Engineer: The target is the EfeO-type cupredoxin-like domain-containing protein from Nocardioides, possibly just one domain of it: MALICLVGAALSACGTDDGSDGGSDGDQGSEEPVVVQITFEDGEVEPNGDRIEVGAGQPIDFEITADEPGAIHIHSDPEEEITYEAGTRTFEIEIARPGVVEVESHNLDQVIVQLEVK

The starting antibody Fv, with each chain numbered sequentially (H: for heavy, L: for light, no prefix for the target), is: VH: QVQLKESGPGLVAPSQSLSITCTVSGLSLTDNIFNWVRQPPGKGLEWLGMISILGSASYNSTLKSRLSISKDNSKSQIFLKMNSLQTIDDARYYCVRWRAVIPEEEYWGQGTLVTVSA VL: QAVVTQESALTTSPGETVTLTCRSSTGAVTTSNYANWVQEKPDHLFTGLIGATSNRFPGVPARFSGSLIGDKAALTITGAQTEDEAIYFCALVFNGQRVFGGGTKLTVL

The predicted pose of the binder on its target:
Amino acid sequence: MALICLVGAALSACGTDDGSDGGSDGDQGSEEPVVVQITFEDGEVEPNGDRIEVGAGQPIDFEITADEPGAIHIHSDPEEEITYEAGTRTFEIEIARPGVVEVESHNLDQVIVQLEVK
Amino acid sequence: QVQLKESGPGLVAPSQSLSITCTVSGLSLTDNIFNWVRQPPGKGLEWLGMISILGSASYNSTLKSRLSISKDNSKSQIFLKMNSLQTIDDARYYCVRWRAVIPEEEYWGQGTLVTVSA
Amino acid sequence: QAVVTQESALTTSPGETVTLTCRSSTGAVTTSNYANWVQEKPDHLFTGLIGATSNRFPGVPARFSGSLIGDKAALTITGAQTEDEAIYFCALVFNGQRVFGGGTKLTVL
């Protein structure tokens, strides 16, 4: 079972989601991305447990601002991991299966968000 | 074999600072999260804070202004410092390898008794 | 600050099923509170039993189980044994904060 991590989290690379909104096959039920802003600072993370609704297959942009390198784990099926460096960077994923998917910081032992995928 | 051993001052004068050292064997500090927990006499447990794998600390929000947690990976030691002690801080203080969110085996130290008295 | 409440004491007999509960002042306990259960025996001997609501740790007897019952987290001991006489603490997570209950003293007679 291939783990979908980083940019490879979905078949579509970031390039296909580059905001060619008008030109992308208007797919099609494609919605604007849900933006989740994540801040790691001084041993704390925000958000820290918020529940966020997303659509199955809807793009999710994790905008991560961090003061040190780390990883977040996405407990989807299959599981995904995003590794990040200090600074600000956005990572896009999609989650196909409905359910509650936890996104957590392994380093901090904290849940960042719970994604309610519908 | 995993062991956590706390070493502290025993008796502390009011308004002074507490320093406790936890010496860890059988586990690497670079792969594990450690917590400080206290138990006042005849009362329940209170979480004080934790130190992440990468060395960032987070704290019980009600005590944060008085606490500092750090570690020295090369010495396998974890440190708790608490300022401005009062008699309400009487407790047995424990070093604990514990993940509350992502379940893993727990390891508790034996605890060290701290009494605040004039 | 959330308050976590447990029964102060319960009595059971060997072979019986007993359920300890863990309640939150902020509302119903859900899987988002990651209930943890810890056993304390003399002399300050702590053993983790359950993490994340229902995950029993290796080496913990199968008679211990964790669940949500109604609006509370629960630790159930199915077929209690005399060595289960102990104090049991739950801990819940709220926005990164870890909050312990006051503990339940279980007597097995």
């Amino acid at each position: 079972m291939a783990l979908i991590c980083l940019v490879g989290a979905a078949l579509s690379a970031c390039g296909t989601d580059d905001g060619s909104d008008g030109g992308s096959d208007g797919d099609q039920g494609s919605e604007e991305p849900v933006v989740v802003q994540i801040t790691f600072e001084d041993g704390e993370v925000e958000p820290n447990g918020d529940r966020i609704e997303v659509g199955a297959g809807q793009p999710i942009d994790f905008e991560i601002t961090a003061d040190e390198p780390g990883a977040i784990h996405i407990h989807s099926d299959p599981e995904e991991e995003i590794t990040y460096e200090a600074g600000t960077r956005t990572f896009e994923i999609e989650i196909a299966r409905p359910g509650v998917v936890e996104v957590e910081s392994h380093n901090l032992d904290q849940v960042i968000v719970q994604l309610e995928v519908k | 074999q995993v062991q956590l051993k706390e070493s502290g001052p025993g008796l502390v004068a009011p308004s002074q600072s507490l320093s406790i050292t936890c010496t860890v064997s059988g586990l690497s500090l670079t792969d594990n999260i450690f917590n400080w927990v206290r138990q006042p006499p005849g009362k329940g447990l209170e979480w004080l804070g934790m130190i992440s794998i990468l060395g960032s600390a987070s704290y019980n929000s009600t005590l944060k202004s008085r606490l500092s947690i750090s570690k020295d990976n090369s010495k396998s030691q974890i440190f708790l410092k608490m300022n401005s002690l009062q008699t309400i801080d009487d407790a047995r203080y424990y070093c604990v390898r514990w993940r509350a969110v992502i379940p893993e085996e727990e390891y508790w130290g034996q605890g060290t008794l701290v009494t605040v008295s004039a | 600050q959330a308050v976590v409440t447990q029964e102060s004491a319960l009595t059971t007999s060997p072979g019986e099923t007993v359920t300890l509960t863990c309640r939150s002042s902020t509302g119903a306990v859900t899987t988002s509170n990651y209930a943890n259960w810890v056993q304390e025996k003399p002399d300050h001997l702590f053993t983790g039993l359950i993490g994340a609501t229902s995950n029993r740790f290796p080496g913990v007897p199968a008679r211990f189980s964790g669940s949500l019952i109604g609006d509370k987290a629960a630790l159930t001991i199915t077929g209690a044994q005399t060595e289960d006489e102990a104090i049991y603490f739950c801990a819940l997570v709220f926005n990164g904060q870890r909050v312990f209950g006051g503990g339940t003293k279980l007597t097995v007679l």

Analyst: Every structure and outcome here is a computed prediction, not a measurement.

Engineer: Summarise the predicted binding consequence of L:S32->Q.

Analyst: Essentially unaltered binding. The CDR-L1 serine hydrogen-bonds to Q114. The longer glutamine keeps that bond and adds packing against Q114, without an evident benefit. The starting design remains the baseline.

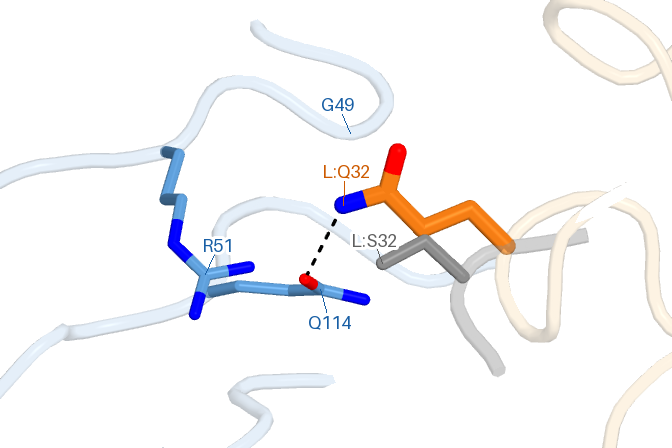
L:S32->Q near G49, R51 and Q114, with the old side chain gray, the new one orange and target residues blue. Each close-up shows one of several predicted models, with close polar atoms joined by dashes; some don't hold up in repeat predictions, and the text doesn't count them.

Engineer: Which direction does predicted binding move with H:I53->T and H:L54->T?

Analyst: Nowhere; it stays about flat. In CDR-H2, both original residues hydrogen-bond to N107 through their backbones, and H:L54 packs against E68, P69 and N107. The threonines give up those contacts, but H:T54 hydrogen-bonds to E68, which may compensate. Neither is kept.

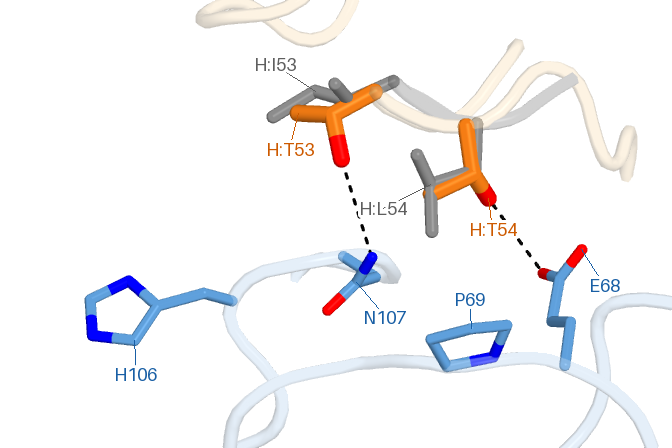
H:I53->T and H:L54->T beside E68, P69, H106 and N107.

Engineer: I need a binder at least as good as the baseline. Is H:I53->L with L:Y34->H predicted to clear that bar?

Analyst: Yes, and to surpass it. H:L53 packs against N107, where isoleucine offered a backbone hydrogen bond. In CDR-L1, the smaller histidine preserves tyrosine's hydrogen bond to E102 and its contact with V111, losing only the packing against E102. Either substitution could be responsible, and both enter the baseline.

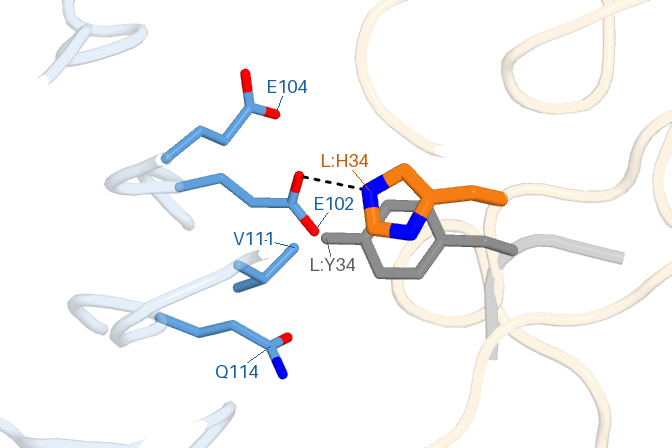
L:Y34->H with E102, E104, V111 and Q114.

Engineer: Is H:R99->K with L:R98->Q a predicted improvement or a regression?

Analyst: A large regression, with no reliable binding pose. Both CDR3 arginines form salt bridges with D109; H:R99 also hydrogen-bonds to H106 and packs against it. Lysine retains the charge but lacks arginine's flat, multi-donor guanidinium, and glutamine is neutral. Disrupting this network plausibly explains the loss, so both arginines stay.

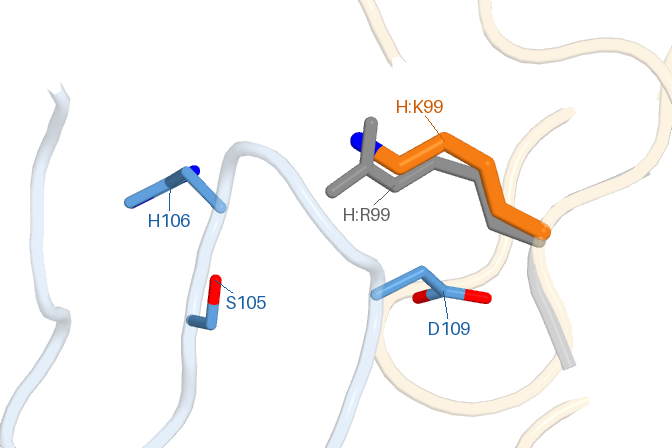
H:R99->K next to S105, H106 and D109.

Engineer: Say whether H:I33->F with L:H34->Y raises predicted binding.

Analyst: It doesn't; it lowers it. In CDR-H1, phenylalanine adds H106 to isoleucine's packing against D109. The restored tyrosine touches V111 but makes no hydrogen bond to E102. Elsewhere, CDR-H2 contacts rearrange and framework residue H:K64 loses its salt bridge with E44. The bulkier pair may shift the fit, and the baseline stands.

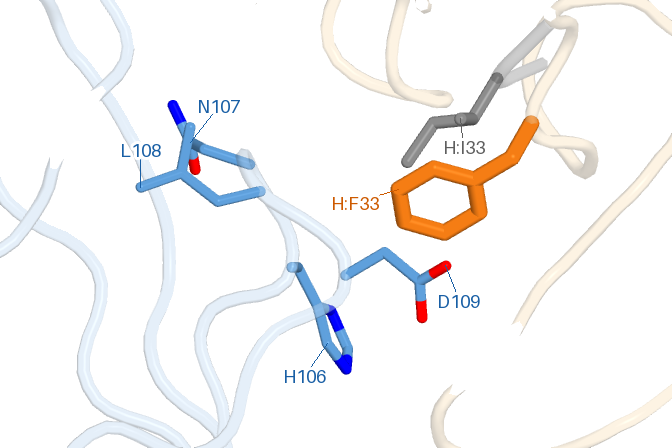
H:I33->F beside H106, N107, L108 and D109.

Engineer: In which direction does H:R99->V push predicted binding?

Analyst: Sharply downward, leaving no credible pose. A short, nonpolar valine can replace neither the salt bridge with D109 nor the side-chain hydrogen bonding to H106. As the only substitution, it shows how much the modelled complex depends on H:R99, which stays.

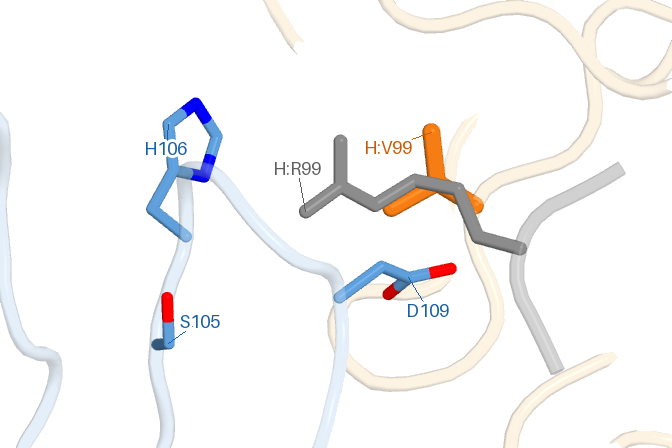
H:R99->V near S105, H106 and D109.

Engineer: Summarise the expected effect on binding of H:A100->V with H:I102->Y.

Analyst: Enhanced binding. In CDR-H3, valine retains alanine's backbone hydrogen bond to D109. Tyrosine gives up isoleucine's backbone bond to D109 but still packs against E104, and now reaches H75 and hydrogen-bonds to E102. H:S52 and H:L53 gain hydrogen bonds to N107, while H:R99 loses its D109 salt bridge. The broader contact may help, though the credit belongs to the pair. Both are carried forward.

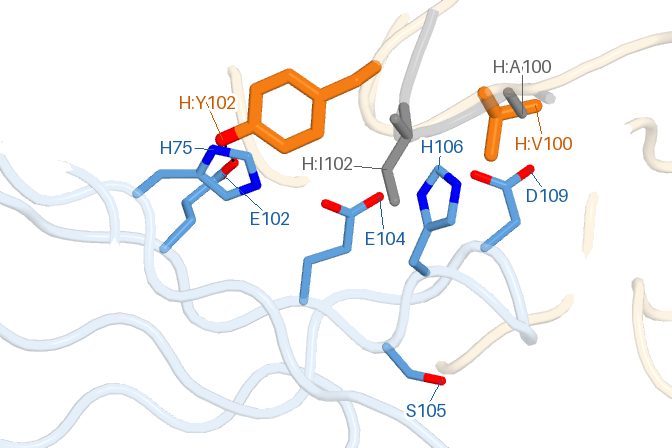
H:A100->V and H:I102->Y with H75, E102, E104, H106 and D109.

Engineer: Which way does predicted binding move with H:A57->T and H:Y102->E?

Analyst: It stays roughly level. Either residue at H:57 only grazes D42 and G43. Glutamate trades tyrosine's contacts for hydrogen bonds to H73 and H106 and a backbone bond to D109, but brings negative charge close to E104 and D109. H:R99 regains its D109 salt bridge, while CDR-H2 loses bonds to N107. Gains and losses may cancel, and the baseline is unchanged.

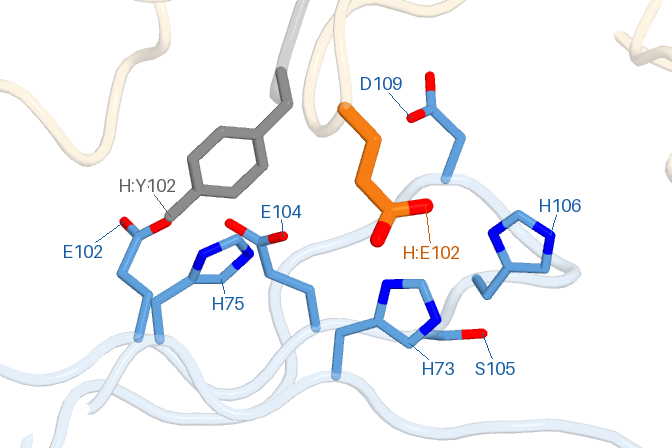
H:Y102->E among H73, H75, E102, E104, H106 and D109.

Engineer: Is H:S52->Q with H:L53->T expected at least to match the baseline?

Analyst: No, it falls far short and has no dependable pose. H:S52 hydrogen-bonds to N107 and packs against N107 and L108, while H:L53 rests on H106 and N107. Threonine at H:53 was tolerated in an earlier variant, so crowding by glutamine is a reasonable suspicion, though untested alone. Both are dropped.

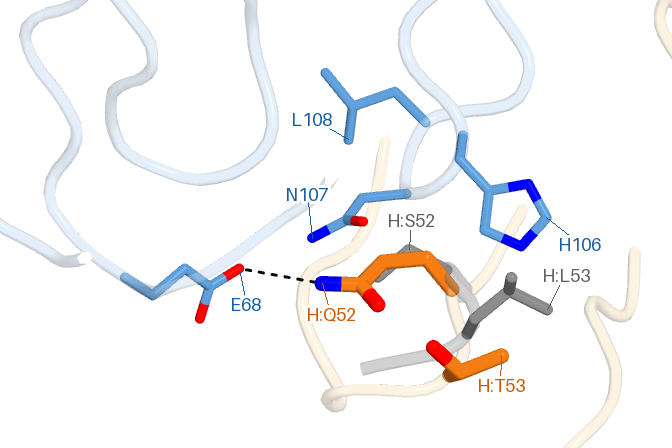
H:S52->Q and H:L53->T near E68, H106, N107 and L108.

Engineer: For predicted binding, is H:L54->H an improvement or a regression?

Analyst: A large improvement. In the baseline, leucine contacts only N107. Histidine keeps that packing and the backbone hydrogen bond, and also lies against E68 and P69. H:S58 gains a hydrogen bond to the G43 backbone. A flat, polar ring probably suits this partly polar surface better than leucine does. This variant becomes the baseline.

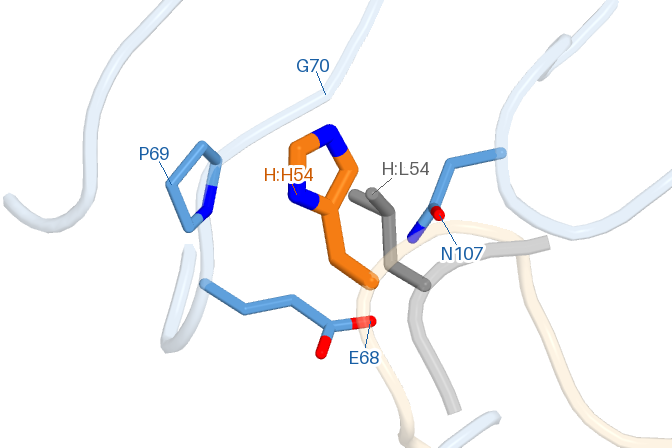
H:L54->H with E68, P69, G70 and N107.

Engineer: Does L:S32->A with L:H34->E raise predicted binding?

Analyst: It doesn't; it lowers it greatly, and no trustworthy pose emerges. Alanine lacks the hydroxyl that bonds to Q114. Glutamate replaces a hydrogen-bond partner of E102 with a like charge, so repulsion is a likely contributor, although the two effects aren't separated. Neither is adopted.

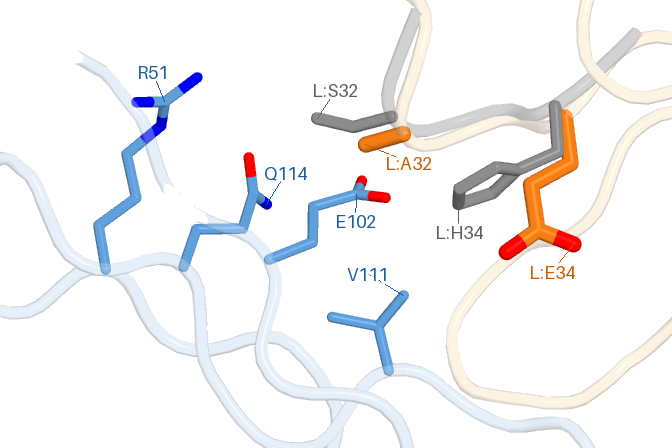
L:S32->A and L:H34->E laid onto the baseline's pose, near R51, E102, V111 and Q114.

Engineer: Where do H:A57->L and H:S58->T push predicted binding?

Analyst: Steeply downward. Their own contacts don't explain it: leucine, like alanine, scarcely meets D42 and G43, and threonine keeps serine's bond to the G43 backbone. However, H:S52 loses its packing on N107, and H:L53 loses both its H106 contact and its backbone-to-backbone bond with N107. The added bulk may displace CDR-H2. The baseline holds.

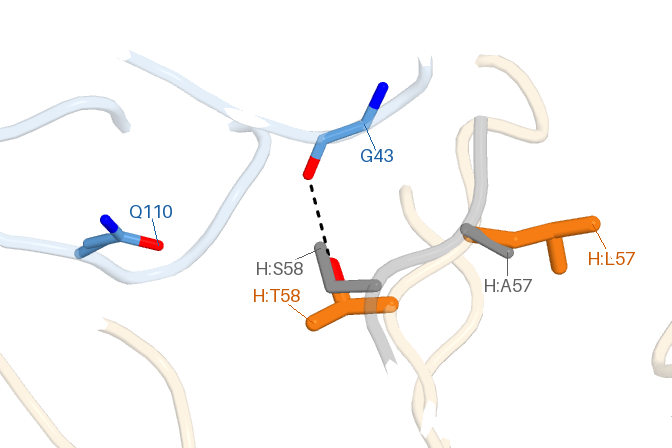
H:A57->L and H:S58->T near G43 and Q110.

Engineer: Summarise the predicted binding consequence of H:R99->N with L:N95->G.

Analyst: Greatly reduced binding. In this baseline, H:R99 forms a salt bridge with E104, hydrogen-bonds to H106 and packs against H106 and D109. The shorter, neutral asparagine hardly reaches D109. In CDR-L3, glycine gives up the packing and hydrogen bonds that L:N95 makes with N48. H:Y102 also loses its H75 and E102 contacts. Removing two polar anchors probably accounts for the drop, and neither substitution is kept.

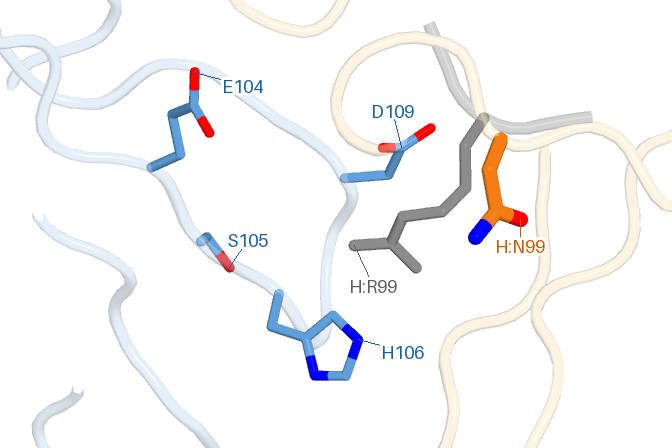
H:R99->N beside E104, S105, H106 and D109.

Engineer: Which direction does expected binding take with H:Y102->F and L:S32->R?

Analyst: Downward. Lacking the hydroxyl, phenylalanine loses the E102 bond. It leaves H75 and packs against H73, E104, S105 and H106, while H:R99 switches its salt bridge from E104 to D109. L:R32 touches Q114 without a hydrogen bond and brings positive charge near R51. Since an earlier variant lost tyrosine's E102 bond at no net cost, that repulsion may matter more. The baseline stays.

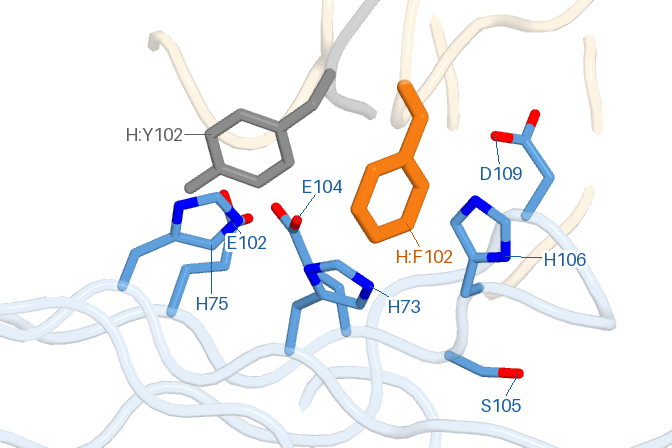
H:Y102->F with H73, H75, E102, E104, S105 and H106.

Engineer: Does H:S52->T with L:G96->P meet the baseline's predicted binding?

Analyst: No, it falls short. Threonine packs against N107 and L108 but loses serine's hydrogen bonds to E68 and N107, perhaps because its methyl group reorients the hydroxyl. Proline, like glycine, only brushes Q110, though it could constrain CDR-L3. The bond between the H:L53 and N107 backbones, H:H54's packing on E68 and the H:K64 salt bridge also disappear. Both substitutions are discarded.

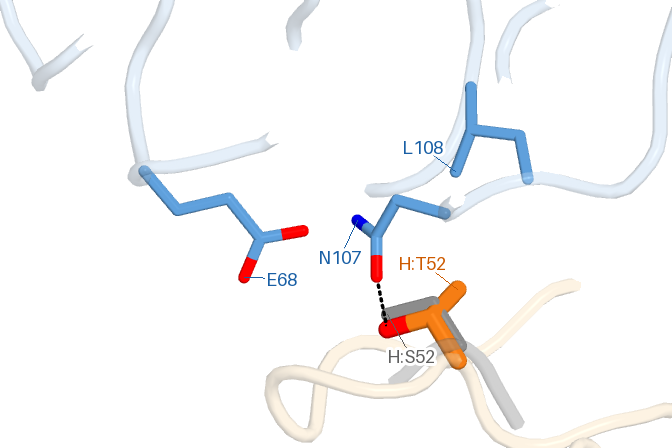
H:S52->T near E68, N107 and L108.

Engineer: Which design comes out best overall?

Analyst: The one carrying H:I53->L, H:L54->H, H:A100->V, H:I102->Y and L:Y34->H. It has a confidently modelled interface and is predicted to bind far better than the start: VH: QVQLKESGPGLVAPSQSLSITCTVSGLSLTDNIFNWVRQPPGKGLEWLGMISLHGSASYNSTLKSRLSISKDNSKSQIFLKMNSLQTIDDARYYCVRWRVVYPEEEYWGQGTLVTVSA VL: QAVVTQESALTTSPGETVTLTCRSSTGAVTTSNHANWVQEKPDHLFTGLIGATSNRFPGVPARFSGSLIGDKAALTITGAQTEDEAIYFCALVFNGQRVFGGGTKLTVL

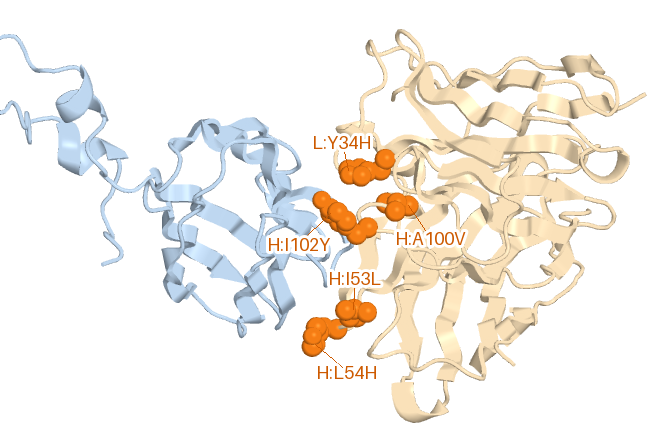
The final complex, with the target pale blue, the binder pale orange and side chains that differ from the start as orange spheres.

Engineer: What does this target want from a binder?

Analyst: The predictions favor a close hold on the H106 to D109 stretch, with positive charge facing its acidic residues. That means arginine at H:99, alongside L:R98 pairing with D109. H:I33 and H:M50 supply packing, and the backbones of H:V100 and H:V101 bond to D109.

Around N107, E68 and P69, they favor a small hydrogen-bonding serine at H:52, leucine at H:53 and, most clearly, histidine at H:54. Near E102, the favored design has L:H34 and H:Y102 as hydrogen-bond partners, though H:102 shows some tolerance. Polar residues at L:32 and L:95 engage Q114 and N48.

The predictions argue against replacing H:R99. With less certainty, because these substitutions came in pairs, they also disfavor enlarging H:I33 or H:S52, adding bulk at H:57 and H:58 together, and placing an acid at L:34 beside E102 or arginine at L:32 beside R51.